Interface edits in a minibinder against a RUN domain-containing protein

The target was a RUN domain-containing protein from jawed vertebrates (Gnathostomata), possibly a single domain of the full protein.

Target sequence: MEVSVGESQIQRIIRDLKDAISELNREHKENGEPITDDNTNLYKCCLKLEYLLQFDQKEKTTFLGSRKDYWDYFCNCLAKVKGANDGIRFVKSIPELKTSLGKGRAFIRYSLVHQRLADTVQQCLMNEKLTSDWYYARSPLLKSHLGSDIVDHLYELNEVQFDLASRGHDLDATWPTFAR

Starting minibinder, 72 residues: MKYLTPEEFEALLREQGIPPSDFQAIFSLFLELKGELAAQAPGVSREEYHASLRRLRKVFKEVMQRAKERNQ

In silico complex, binder last:
Amino acid sequence: MEVSVGESQIQRIIRDLKDAISELNREHKENGEPITDDNTNLYKCCLKLEYLLQFDQKEKTTFLGSRKDYWDYFCNCLAKVKGANDGIRFVKSIPELKTSLGKGRAFIRYSLVHQRLADTVQQCLMNEKLTSDWYYARSPLLKSHLGSDIVDHLYELNEVQFDLASRGHDLDATWPTFAR
Amino acid sequence: MKYLTPEEFEALLREQGIPPSDFQAIFSLFLELKGELAAQAPGVSREEYHASLRRLRKVFKEVMQRAKERNQ
């Protein structure tokens, strides 16, 4: 039997994402309070999601050589989608964010607070042509069963309240500050 | 809160002239209906609201699956 190391690793990351989301739901249900930036399961959730959004992503740069990341993918996916622009405009209005990756992290935080993260990812994955411009074939975003699992897990976050607005600084750092 | 069946969802698509091949428009209707549930949320419990969202998502997935099968 041949086992794809990359595929096995991706399925483990998706399971870790699911487990972190399940814990966020449990914590929120038990204490009834919004999840904040200091939450360890929020950090795990965001880290695993970012890994999936970066796996086998094609290298792209701006005209001046700055690296593009999944933020730019989201921007392209949502550019012509009515009613999807408020998060994009919010993140673009943050002058402290210097990198595509930092903007991507800010956008995930915005989407969590507004309970739109799953909708956004679903919207993007439905655009298979654009997604294939940004990701190689081994990406979970181009494998319909894996993409569907990711989206299903993310929809569970719609039942969780987040209070992240006060802690948006230092998102350009190598070590993300989602949960500290 | 009214429960929408897959057949009722499809009827709304037909009323709006959305063909089964237009997957983006089908998803847009789901988002509109989700927004309507959110507008009704202050009048119901959190559990009722979230149950309604889960049901609506289930209906959307069924409708989308049917649409994909018709376009194979």

The site was largely helical. One stretch of the target presented D119, Q122, Q123 and M126, and another presented Y155 between the acidic D152 and E159. All structures and binding outcomes described here came from computational prediction, and none was measured.

In the starting model, binder helix 2 laid F27 against target D119, Q122, Q123 and M126, F30 against Y155, and L31 against D119. Binder Q24 hydrogen-bonded to Q123, and K34 formed a salt bridge with D119. On binder helix 3, H50 and R54 met target E159, while R57 and K61 paired with D152. Each mutant was made from the best design so far, termed the parent, and compared with it. Below, edited positions are the binder's and their contact partners are the target's.

F27L/R57K was predicted to leave a far poorer binder than the parent. The mutant could not be placed reliably on the target. Leucine offered less surface than the ring that had spanned D119 to M126, and lysine kept the charge for D152 but lacked the flat guanidinium group of R57, a residue that had also rested on Y155. Either loss may have mattered.

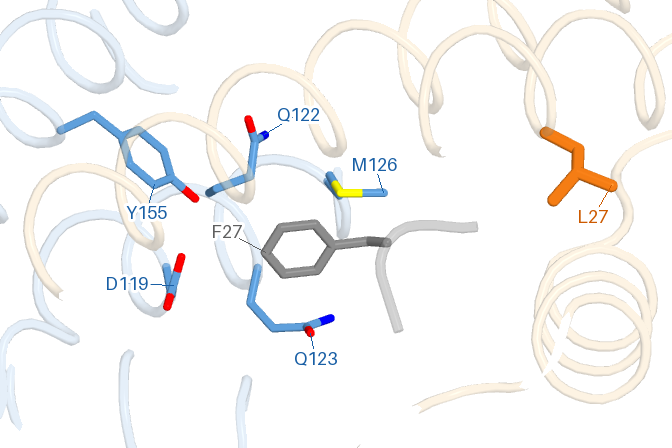
F27L overlaid on the parent's pose near target D119, Q122, Q123 and M126, with the old side chain in gray, the new one in orange and target residues in blue. In every panel, a dashed line is a polar contact in that particular model; the description keeps to bonds found in a majority of the models.

F23I/F30R/R46Y left the modelled hold on the target much looser, with no dependable binding mode. F23 and R46 had only grazed M126 and Q161, respectively. The likelier cause was therefore the exchange of the F30 ring, which had lain against Y155, for a flexible, charged side chain.

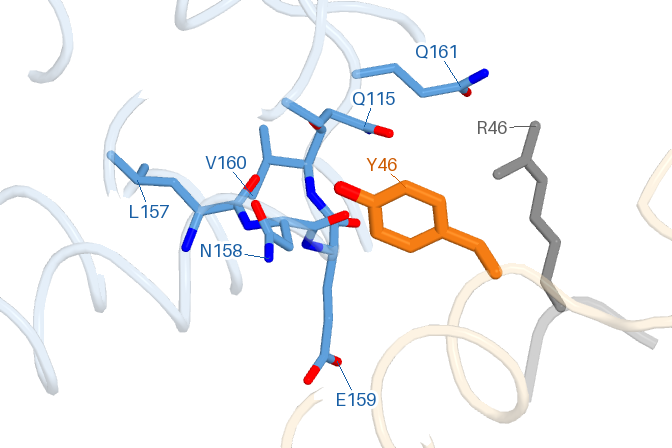
R46Y overlaid on the parent's pose near target N158, E159 and Q161.

With F30N/H50G, the binder appeared in the prediction to bind far less tightly, and its position became uncertain. Asparagine was a small, polar substitute for the ring against Y155. Glycine removed the side chain that had leaned on E159 and may also have destabilized helix 3.

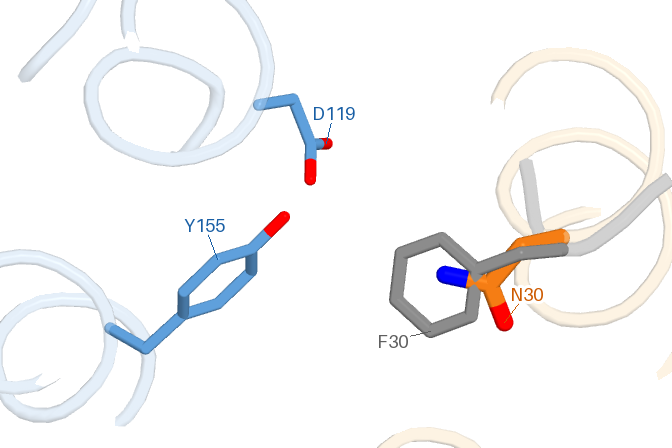
F30N overlaid on the parent's pose beside target D119 and Y155.

Predicted affinity for Q24T/H50L/K61Y was severely compromised. No trustworthy complex emerged, but threonine was probably too short to replace the hydrogen bond from Q24 to Q123, and tyrosine could not reproduce the salt bridge from K61 to D152. Leucine also put a nonpolar group beside the acidic E159.

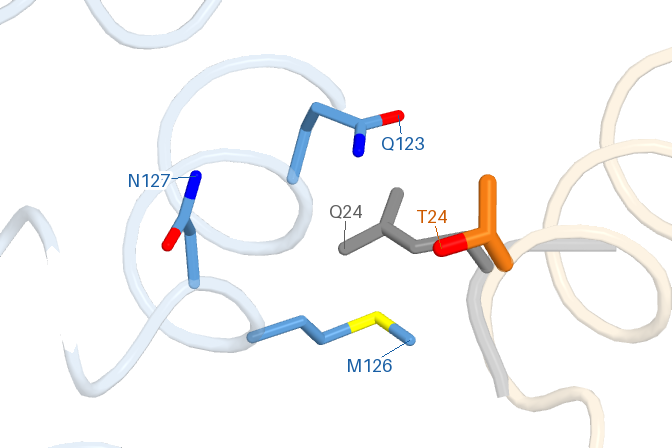
Q24T overlaid on the parent's pose near target Q123, M126 and N127.

F23W/K34N was expected to make a much poorer binder, and the model settled on no clear placement. The shorter, neutral asparagine gave up the charge that K34 had paired with D119, while tryptophan added bulk where F23 had only brushed M126. The starting design remained the parent.

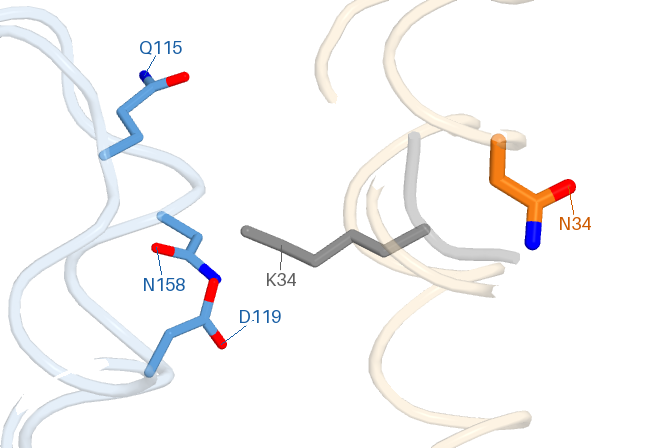
K34N overlaid on the parent's pose near target Q115, D119 and N158.

F23P/K34R/R57Y left the computed hold tighter than the parent's. P23 still only skimmed M126, and R34 preserved the salt bridge with D119. Y57 traded the arginine's salt bridge for a hydrogen bond to D152 and nestled against both D152 and Y155. Elsewhere on the binder, F60 came to rest on Q122, M64 settled on M126, and K61 gained a hydrogen bond to S148, while L31 drew back from D119. Closer seating of helix 3 may explain the gain, although no edit could be credited alone. This mutant became the parent.

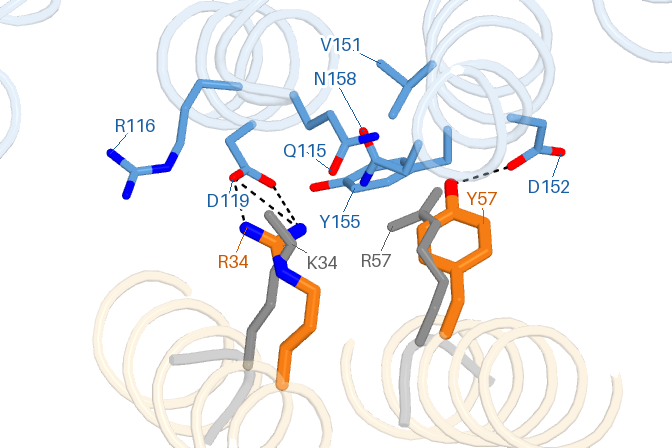
R57Y and K34R with target residues including D119, V151, D152 and Y155.

With Y57W/K61R, the binder was modelled as binding much less tightly. W57 kept a hydrogen bond to D152 and lay against V151, D152 and Y155. R61 retained the D152 salt bridge and the S148 hydrogen bond, and also reached the backbone of S148. These contacts did not explain the decline, a reminder that larger side chains can touch more of a target without improving a design.

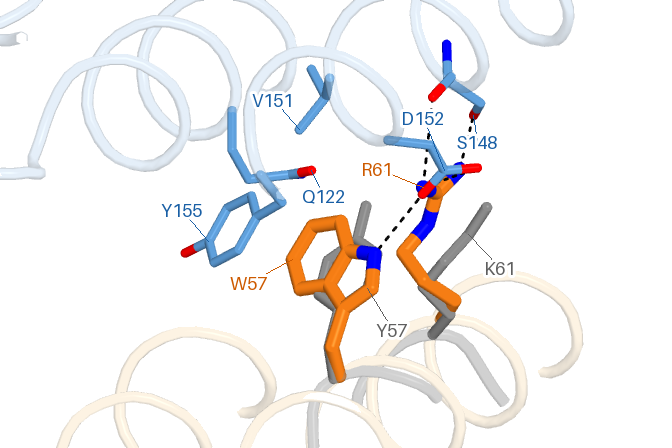
Y57W and K61R near target S148, V151, D152 and Y155.

Computed affinity for L31R/Y57T fell sharply. R31 formed a new salt bridge with D119, which leucine had scarcely reached, but T57 made no lasting contact with the target. The added charge pair apparently could not make up for losing the tyrosine's hydrogen bond to D152 and its fit against Y155.

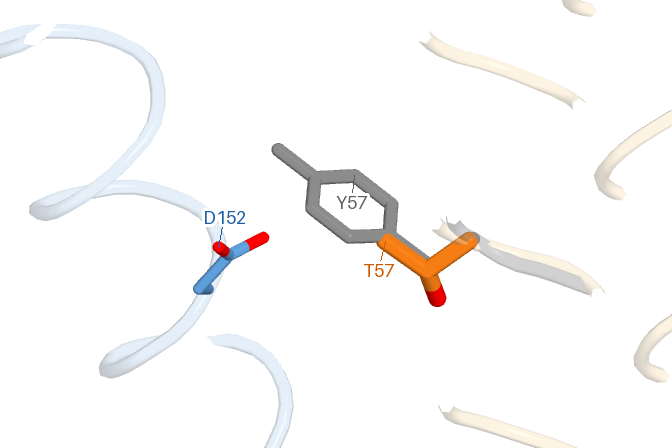
Y57T near target D152, with the parent overlaid on the mutant's pose.

R46Q/Y57N was predicted to yield a far weaker binder, with no reliable docking. R46 had been marginal at Q161, so suspicion fell mainly on position 57. Asparagine can donate a hydrogen bond, but probably lacked the reach and ring surface with which tyrosine had engaged D152 and Y155.

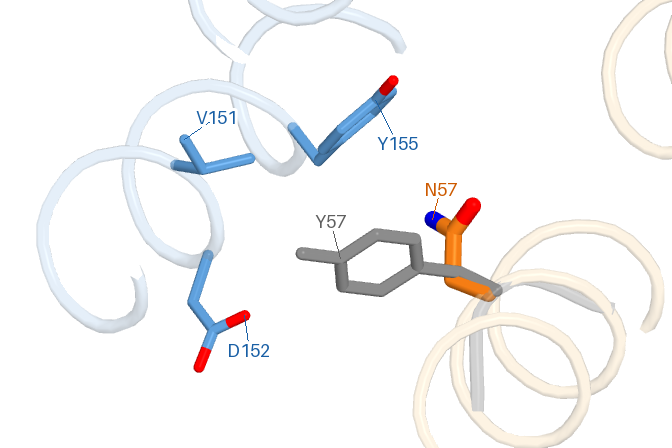
Y57N overlaid on the parent's pose near target V151, D152 and Y155.

F27H/R54K greatly loosened the predicted hold and left the arrangement of the complex in doubt. Histidine kept a ring at position 27, but a smaller, more polar one that may have suited the surface around M126 poorly. Lysine kept the charge of R54, though perhaps not the geometry of its salt bridge with E159.

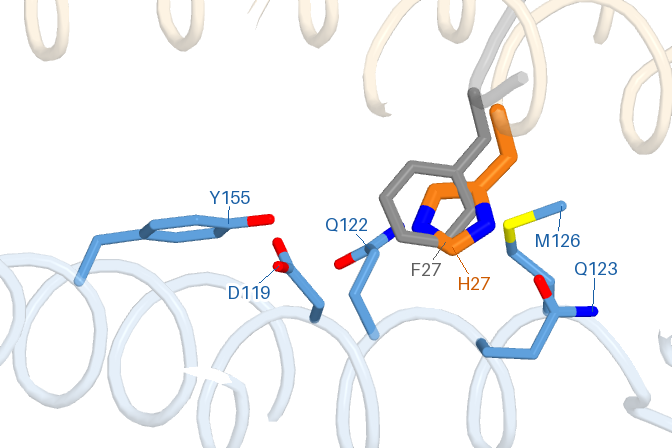
F27H near target D119, Q122, Q123 and M126.

With F27V/R54K/K61H, modelled binding was again far less tight, and no convincing placement was found. Valine was probably too small to cover the patch beneath F27, and histidine, mostly neutral, was an unlikely replacement for K61 at D152. R54K recurred here, but its own effect could not be separated.

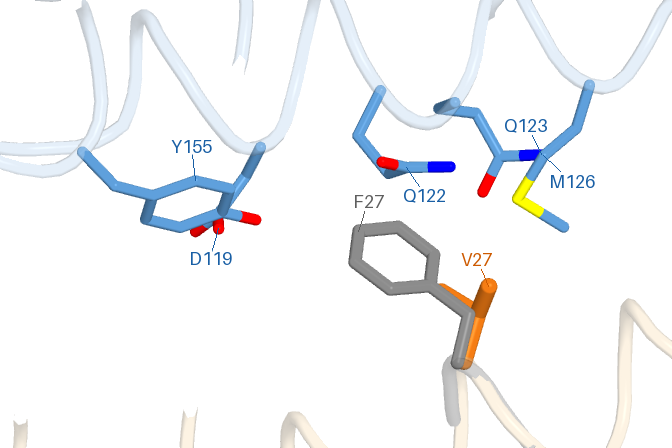
F27V overlaid on the parent's pose near target D119, Q122, Q123 and M126.

Predicted affinity for E36R/S52A was improved. Neither position touched the target consistently before or after, so the contacts offered no explanation. Alanine may have stabilized helix 3, and replacing glutamate with arginine may have made the binder's overall charge better suited to an acidic site. Both edits were carried forward into the new parent.

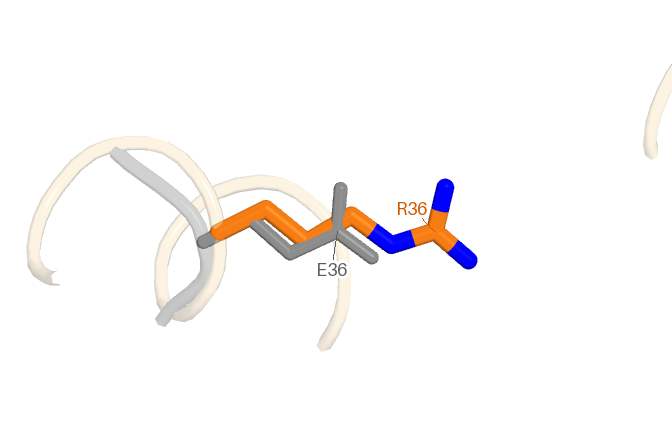
E36R, with no target residue close enough to be drawn.

F27L/L31Y was expected to leave a much poorer binder, and its location on the target was unresolved. Leucine again removed the ring spanning D119, Q122, Q123 and M126. Tyrosine at position 31, where leucine had been only loosely near D119, did not appear to compensate and may have added crowding.

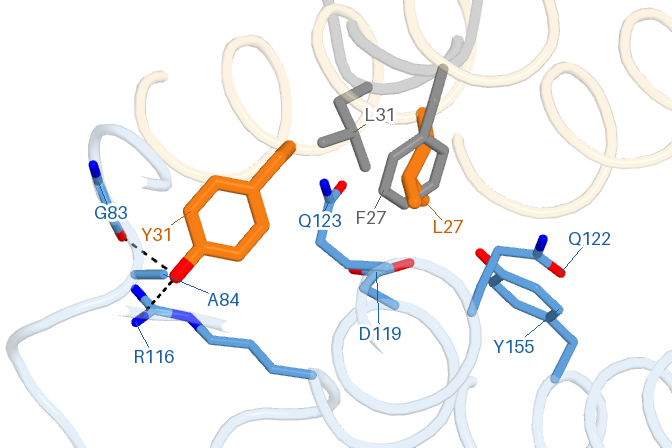
F27L and L31Y near target residues including R116, D119, Q122 and Q123.

L31H/R54P/F60S left the computed hold far looser, without a credible bound structure. Proline removed the charge paired with E159 and probably disrupted helix 3, while serine stripped away the ring resting on Q122. Any effect of histidine near D119 was obscured by these changes.

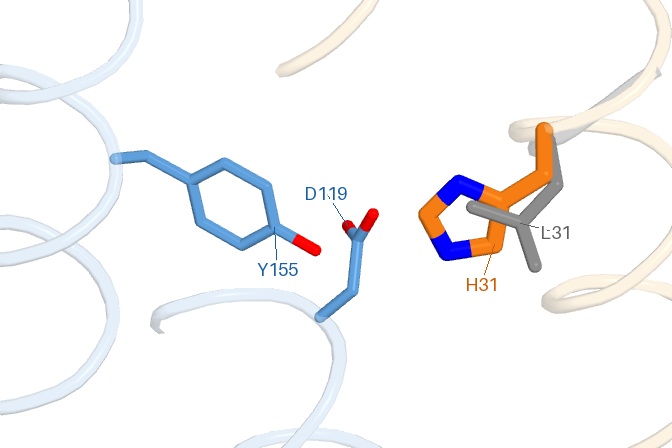
L31H overlaid on the parent's pose near target D119 and Y155.

With Q24S/M64L, the binder appeared in the model to bind less tightly, though the drop was milder than for the other rejected mutants. S24 lost the hydrogen bond to Q123 and only grazed M126, against which the glutamine had lain. L64 left M126 and made just a glancing contact with Q122. Both replacements seemed to lack the necessary reach, and the parent was kept.

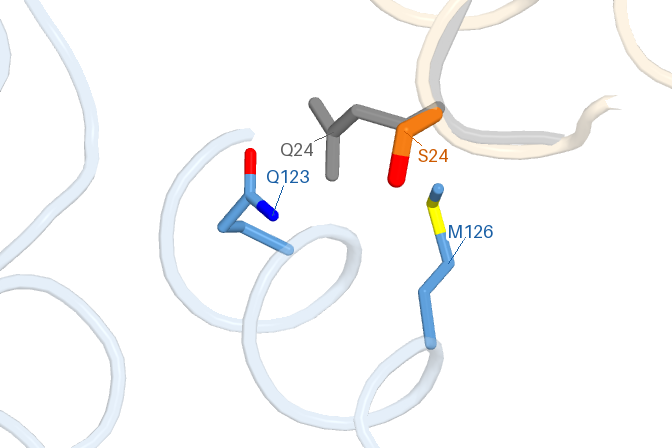
Q24S beside target Q123 and M126.

The best design overall carried F23P/K34R/R57Y and E36R/S52A. It was predicted to bind far better than the starting design, with a confidently modelled interface that also included a hydrogen bond from binder K68 to target S144.

Final sequence: MKYLTPEEFEALLREQGIPPSDPQAIFSLFLELRGRLAAQAPGVSREEYHAALRRLYKVFKEVMQRAKERNQ

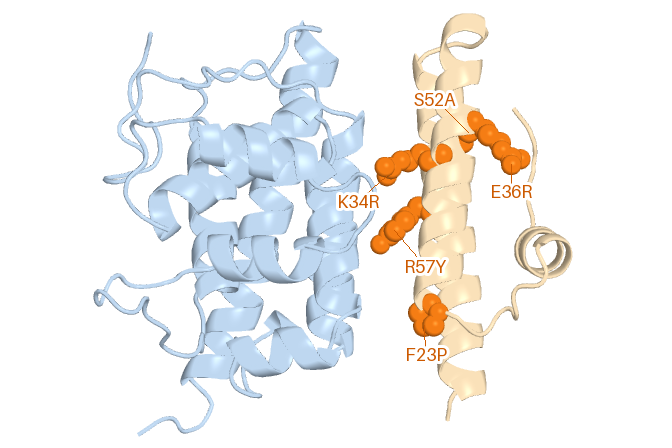
The final complex, with the target in pale blue, the binder in pale orange and side chains that differ from the start as orange spheres.

Because every mutant combined edits, the preferences of individual positions remained inferences. The predictions favored a binder with phenylalanine at position 27 across target D119, Q122, Q123 and M126, phenylalanine at 30 against Y155 and at 60 against Q122, and tyrosine at 57 engaging D152 and Y155. Around these rings they favored positive charges matched to the target's acids, with R34 at D119, R54 at E159 and K61 at D152, and retention of H50 beside E159. The long side chains of binder Q24 and M64 suited target Q123 and M126. The predictions argued against shrinking the aromatic residues, removing those charges, placing glycine or proline within helix 3, and enlarging positions 57 and 61 together merely to add contact.